# Reading the interface of a minibinder against FapD

The target is the peptidase C39 domain of FapD, a probable functional amyloid protease from Pseudomonas fluorescens.

Target sequence: QKTDFSCGAAALATILRQAYWLDVDEEHVIKGMLVNADQDLVRTQGFSMLDMKRYLESIGMRARGYKIGPDTLLTVKIPVVVLVEIRGYKHFVVMQRAEKDWVYIGDPVLGNKRLSRDDFLAGWNGIVFAV

Starting binder: DFNLGGLILESLKLPIYKKAGRKQAKKHNLKTLKDIIKFAKENKLSIIFYSILLYYFIYPGEEDKKVLKVNKRDKKKAKKLLKKELKKAIQ

The predicted pose of the binder on its target:
Amino acid sequence: QKTDFSCGAAALATILRQAYWLDVDEEHVIKGMLVNADQDLVRTQGFSMLDMKRYLESIGMRARGYKIGPDTLLTVKIPVVVLVEIRGYKHFVVMQRAEKDWVYIGDPVLGNKRLSRDDFLAGWNGIVFAV
Amino acid sequence: DFNLGGLILESLKLPIYKKAGRKQAKKHNLKTLKDIIKFAKENKLSIIFYSILLYYFIYPGEEDKKVLKVNKRDKKKAKKLLKKELKKAIQ
């Protein structure tokens, strides 16, 4: 079962509810993302940030990915979507804030939690997706 | 070029954000800049939520002008507050 492919949709639904007062759930976001997605690629690799961007544009919103360094991450004061590897699986999660020693995330499956800075950086590709 | 404040500002022009601001302003009877500032402080609004309400006040639609009490002085103050709030996105 590919529950990991849906975590991007869950992260987006969280941001849309929190930032824009939209009452959407994960199912609505998954359906929207599938409209223009390469379904074979989604099946094998899950949704991409490009899939998320296309979906947001289709509902009249704007989003952009930024490649940034660890020190710049500390300056980010709004929630962003990040892709982080945890226990060998890549997960889209909402990063709520980053501090010197800890990164605070909202995991669609595990709820709010924190990762040590070293653990987060070891699994992170350097990209923040801002909505 | 890493400019989250700029990204947010361009997004605030989009209809989905204007609708969100209008909906919340109506729900909470926010008619003046003082109303918006008080609401934001009392409810500890996020950078994005406060910015949405400030932008709605600065650039209301024609029908919104009938409800909002916007004067030149408050509009100028709201623009300064919005600029300050967007700078907070990267600190």

All structures and effects on binding here come from a prediction model's assessment of the interface, and none is measured.

## 1. Gln24 to Ile and Phe49 to Ile

In the starting binder, our first parent, Gln24 rests on the target's Trp21, and Phe49 covers target residues Gln18 through Trp21. Changing both to Ile yields a binder predicted to grip far less firmly than the parent. It cannot be placed reliably on the target, so no contacts tell us which mutation matters.

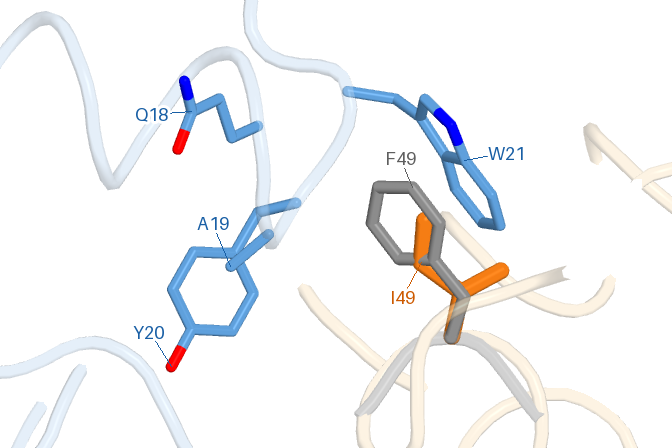
Phe49 to Ile, overlaid on the parent's pose near target Gln18 through Trp21, with the old side chain gray, the new one orange and target residues blue. The close-ups each come from a single predicted structure, whose polar contacts are dashed; the text follows the consensus of the predictions, so the two can differ.

## 2. Phe2 to Ile and Gln24 to Ile

Binder Phe2 lies in a loop against the target's Tyr66, Ile68, Thr72 and Val76, while Gln24 meets target Trp21. This variant's predicted binding falls far below the parent's, and its placement is uncertain. Ile may fill the Phe2 site poorly, but Gln24 to Ile, shared with variant 1, is also a suspect.

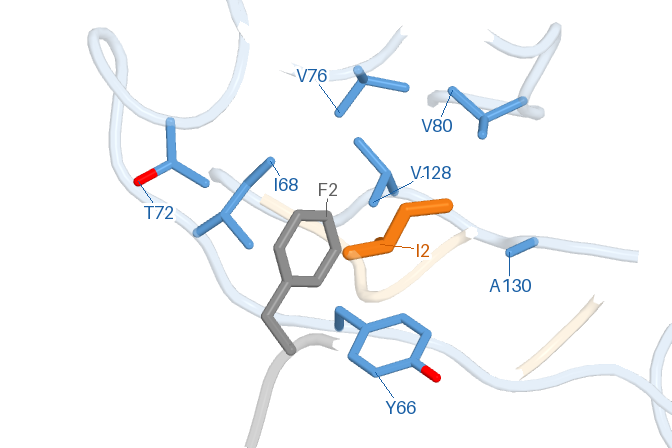
Phe2 to Ile, overlaid on the parent's pose near target Tyr66, Ile68, Thr72 and Val76.

## 3. Ile47 to Tyr and Ile90 to Asn

Ile47, in binder helix 4, touches the target's Lys77 and Ile78, and Ile90 touches target Thr75. The modelled complex is likely much looser than the parent's, with no dependable geometry. Tyr could be too bulky here, or Asn could give up a useful nonpolar contact.

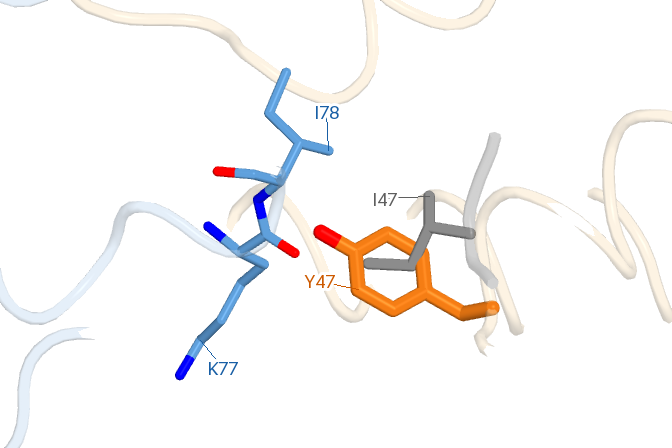
Ile47 to Tyr beside target Lys77 and Ile78.

## 4. Tyr17 to Phe and Ala20 to Phe

In binder helix 2, Tyr17 leans on the target's Tyr20, and Ala20 grazes target Tyr20 and Trp21. This variant's computed affinity seems far lower than the parent's. No trustworthy pose emerges, though a rigid ring replacing little Ala20 might crowd the interface.

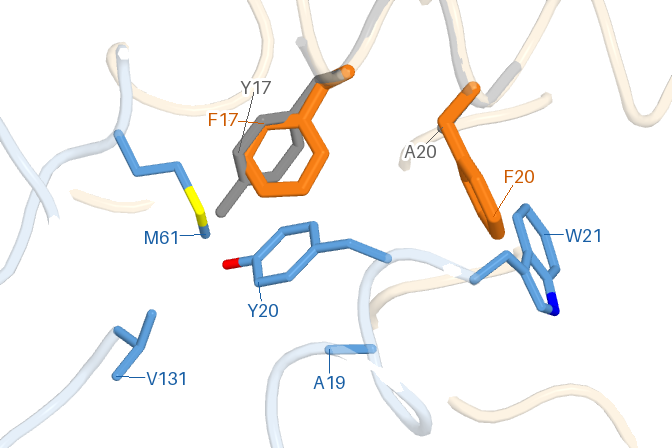
Tyr17 to Phe and Ala20 to Phe, overlaid on the parent's pose near target Tyr20, Trp21 and Met61.

## 5. Leu14 to Tyr and Phe49 to Tyr

Binder loop residue Leu14 contacts the target's Met61, and Phe49 spans target Gln18 through Trp21. With both tyrosines, the modelled complex appears about as stable as the parent, which stays in place.

Tyr14 now meets target Gly60 and Arg62, hydrogen bonding to the latter. Tyr49 touches and hydrogen bonds to target Trp21 but leaves its other neighbours. The new polar contacts may simply offset the lost packing.

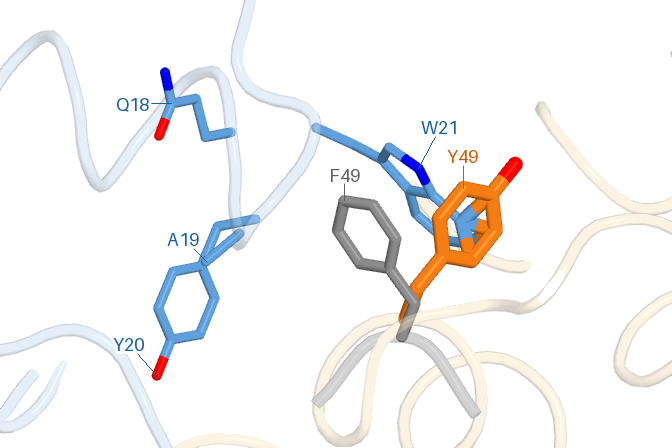
Phe49 to Tyr beside target Gln18, Ala19, Tyr20 and Trp21.

## 6. Ile47 to Val and Gln91 to Met

Binder Ile47 sits against the target's Lys77 and Ile78. Gln91 also touches that lysine and shares a backbone hydrogen bond with target Thr75. The mutations give a binder expected to hold on far less firmly than the parent. Its position is unresolved, so shorter reach at 47 and an unsettled tail are both only guesses.

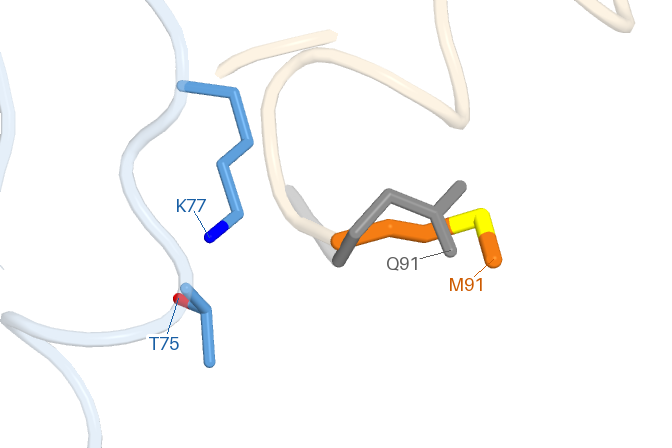
Gln91 to Met beside target Thr75 and Lys77.

## 7. Asp1 to Gln and Ala89 to Asp

Binder Asp1 only brushes the target's Tyr66, while Ala89, in helix 6, pairs its backbone with that of target Lys77. Predicted binding badly underperforms the parent, and no clear pose is found. A plausible cause is the cost of placing a carboxylate near the target's hydrophobic Ile78.

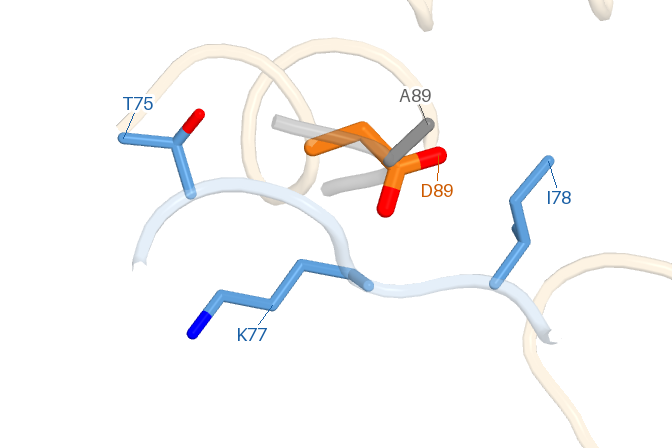
Ala89 to Asp beside target Thr75, Lys77 and Ile78.

## 8. Phe2 to Lys and Leu4 to Ala

Together, binder Phe2 and Leu4 cover the target's Tyr66, Ile68, Thr72, Val76 and Ile78. The mutant complex is predicted to be far looser than the parent's. There is no reliable structure to inspect, but adding a charge and trimming a side chain would both be expected to suit this greasy patch poorly.

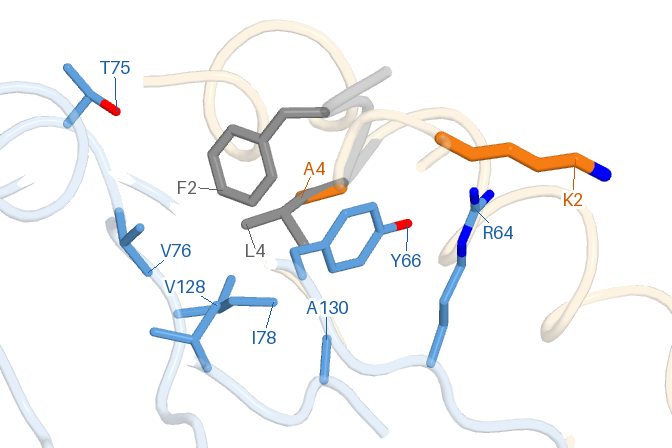
Phe2 to Lys and Leu4 to Ala, overlaid on the parent's pose near target Tyr66, Val76 and Ile78.

## 9. Gln24 to Arg and Ile52 to Ser

Binder Gln24 contacts the target's Trp21, and Ile52, in helix 4, contacts target Tyr20. Predicted affinity comes out much lower than the parent's, with the docking left in doubt. Small, polar Ser probably cannot cover the tyrosine ring as Ile does, although Arg24 may contribute too.

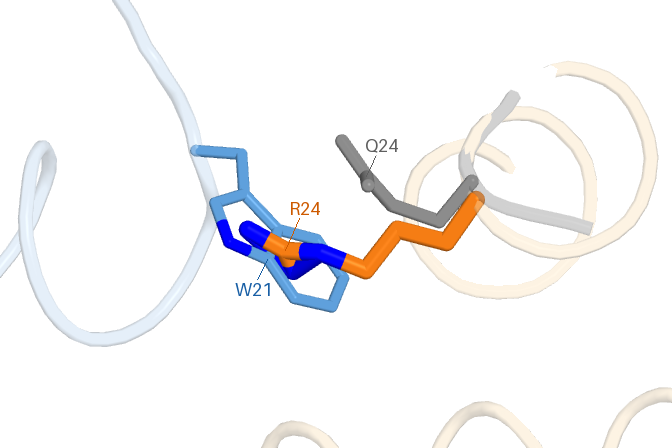
Gln24 to Arg, overlaid on the parent's pose near target Trp21.

## 10. Ile8 to Asp and Glu10 to Trp

In binder helix 1, Ile8 touches the target's Ile78, and Glu10 forms a salt bridge with target Arg62. Carrying both mutations, the computed complex appears far less stable than the parent and has no well-defined arrangement. Trp cannot keep the salt bridge, and Asp brings charge to a nonpolar contact, so either could be responsible.

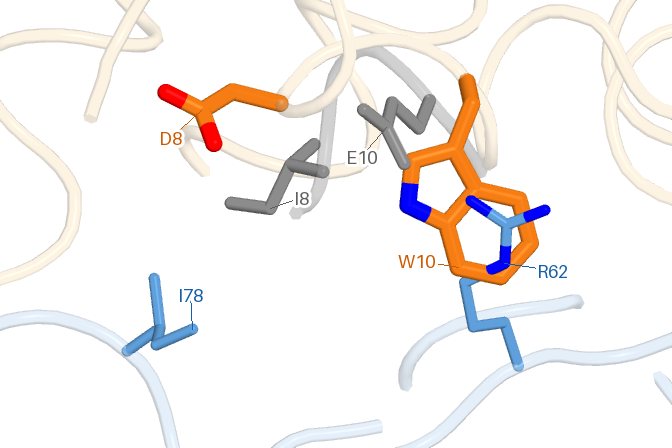
Ile8 to Asp and Glu10 to Trp, overlaid on the parent's pose near target Arg62 and Ile78.

## 11. Phe49 to Gln and Ala89 to Ile

Binder Phe49 lies across target Gln18 through Trp21, and Ala89 holds target Lys77 backbone to backbone. These mutations yield a binder predicted to grip far more firmly, and it becomes the parent.

Gln49 hydrogen bonds to the backbone of target Gln18 while still touching Trp21. Ile89 keeps its backbone bond and adds packing against target Ile78. Elsewhere, binder Ile90 gains target Val76, while Leu4 loses target Tyr66 and Val76. Both the new hydrogen bond and the added hydrophobic cover could help, and neither mutation is tested alone.

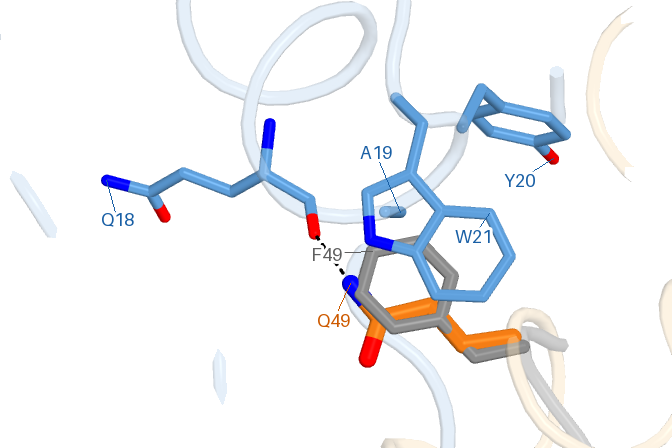
Phe49 to Gln beside target Gln18, Ala19, Tyr20 and Trp21.

## 12. Ala20 to Lys and Ile90 to Tyr

Binder Ala20 hardly reaches the target's Tyr20 and Trp21, and Ile90 rests on target Val76. This variant's predicted binding parallels the parent's, so neither mutation is kept.

Lys20 lies along target Trp21 and Leu22 and hydrogen bonds to the Trp21 backbone. Tyr90 only skims target Thr75 and Lys77, and binder Ile52 loses target Tyr20. Gains and losses seem to cancel.

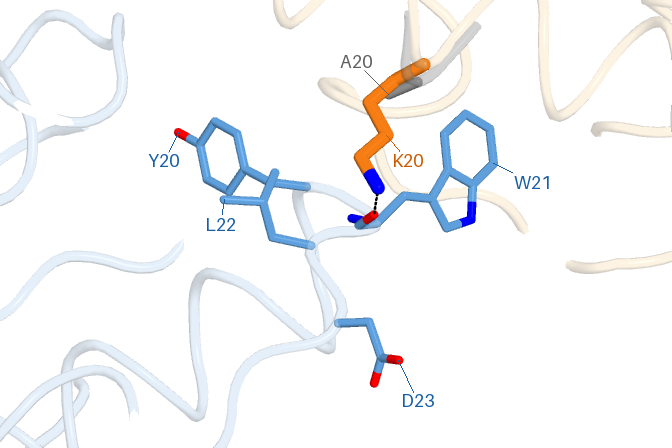
Ala20 to Lys beside target Tyr20, Trp21, Leu22 and Asp23.

## 13. Ser11 to Asn and Tyr17 to Val

Ser11, in binder helix 1, makes marginal contact with the target's Arg62, while Tyr17 presses on target Tyr20 and Met61. The modelled complex is likely much tighter than the parent's, and both mutations carry forward.

Asn11 nestles against target Tyr20, Met61 and Arg62, hydrogen bonding to Tyr20 and to the Arg62 backbone. Val17 keeps both of the old residue's partners, and binder Leu4 regains target Tyr66 and Val76. The smaller Val may make room for Asn to bridge two target segments, though their contributions cannot be separated.

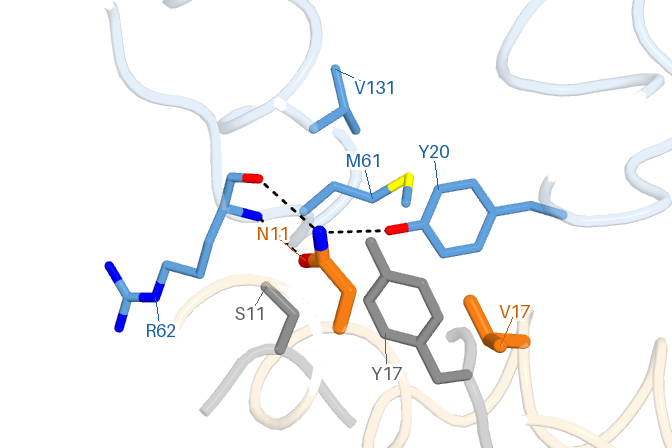
Ser11 to Asn and Tyr17 to Val beside target Tyr20, Met61 and Arg62.

## 14. Val17 to Leu and Leu45 to Met

Binder Val17 touches the target's Tyr20 and Met61, and loop residue Leu45 touches target Trp21. Computed affinity seems lower than that of the parent, which is retained.

Leu17 additionally reaches target Leu22, and Met45 stays on Trp21. However, binder Asn11 loses its hydrogen bond and packing with target Tyr20, and binder Ala20 slips off Trp21. Extra bulk at 17 may disturb a neighbouring interaction worth more than the added contact.

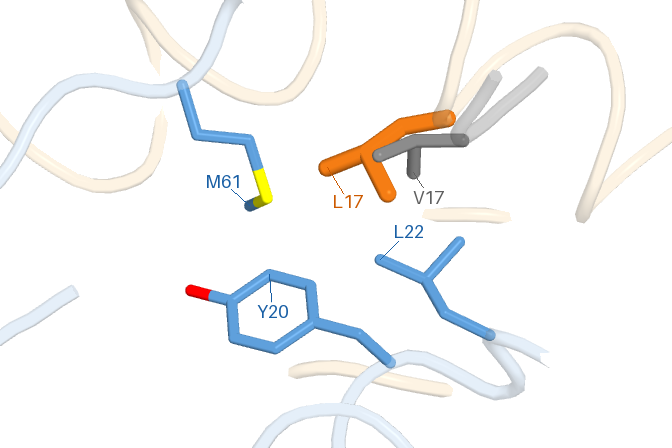
Val17 to Leu beside target Tyr20, Leu22 and Met61.

## 15. Leu7 to His and Leu53 to Phe

Leu7, in binder helix 1, sits among the target's Arg62, Ala63, Ala130 and Val131, and Leu53 meets target Trp21. With these mutations, the predicted complex appears about as stable as the parent, and they are not carried forward.

His7 keeps most of that packing and hydrogen bonds to the target's Ala130 backbone and, through its own backbone, to Arg62. Phe53 remains on target Trp21. Binder Asn11 loses packing with target Tyr20 and Met61, which may balance the new bonds.

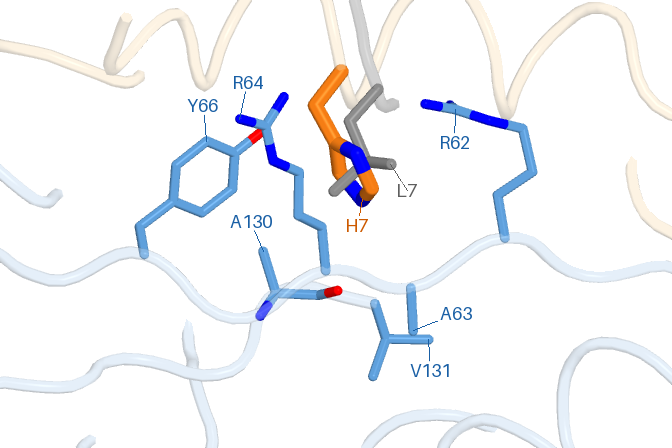
Leu7 to His beside target Arg62, Ala63, Ala130 and Val131.

## 16. Asp1 to Val and Ile52 to Tyr

Binder Asp1 lightly brushes the target's Arg64 and Tyr66, and Ile52 fits against target Tyr20 and Trp21. The resulting binder is predicted to grip far less firmly than the parent.

Val1 reaches target Ile68 and Thr72, Tyr52 keeps both aromatic partners, and binder Leu7 loses target Ala63. These modest shifts do not explain such a large drop.

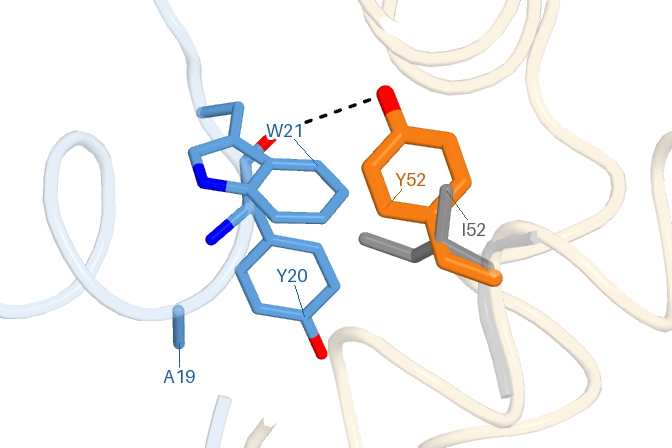
Ile52 to Tyr beside target Ala19, Tyr20 and Trp21.

## What FapD wants from a binder

The best design is variant 13, predicted to bind far better than the start. It carries Ser11 to Asn, Tyr17 to Val, Phe49 to Gln and Ala89 to Ile.

Final binder: DFNLGGLILENLKLPIVKKAGRKQAKKHNLKTLKDIIKFAKENKLSIIQYSILLYYFIYPGEEDKKVLKVNKRDKKKAKKLLKKELKKIIQ

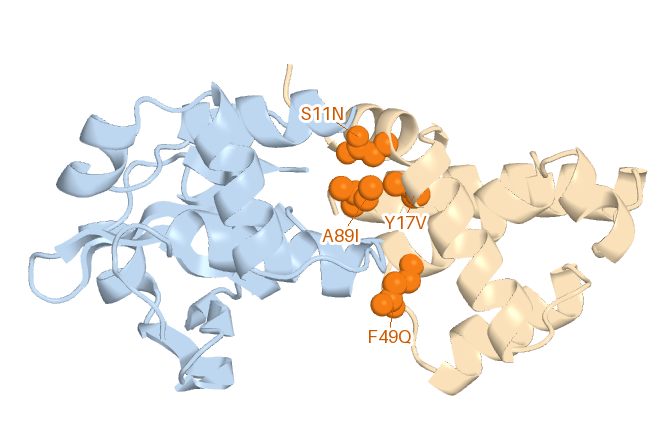
The whole final complex, with the target pale blue, the binder pale orange and side chains that differ from the start as orange spheres.

The predictions favor hydrophobic cover on two target surfaces. Binder Phe2, Leu4, Ile8, Ile47 and Ile89 cover the patch around target Tyr66, Val76 and Ile78. Binder Val17, Leu45, Ile48, Ile52 and Leu53, joined by Gln24, surround target Tyr20 and Trp21.

They also favor neutral amides that reach the target's backbone: Asn11 to target Arg62, with a further bond to Tyr20, and Gln49 to target Gln18. Compact Val at 17 appears to suit that arrangement, and the binder backbone at 89 and 91 pairs with target Lys77 and Thr75. Binder positions 7, 14 and 53 tolerate the larger rings tried.

The predictions argue against charge at binder positions 2, 8 and 89, trimming Leu4, a ring at 20, and the replacements tried for Gln24, Ile47 and Ile52. Because every mutation comes paired with another, treat these single-position rules as inferences, and judge each new contact by what it costs its neighbours.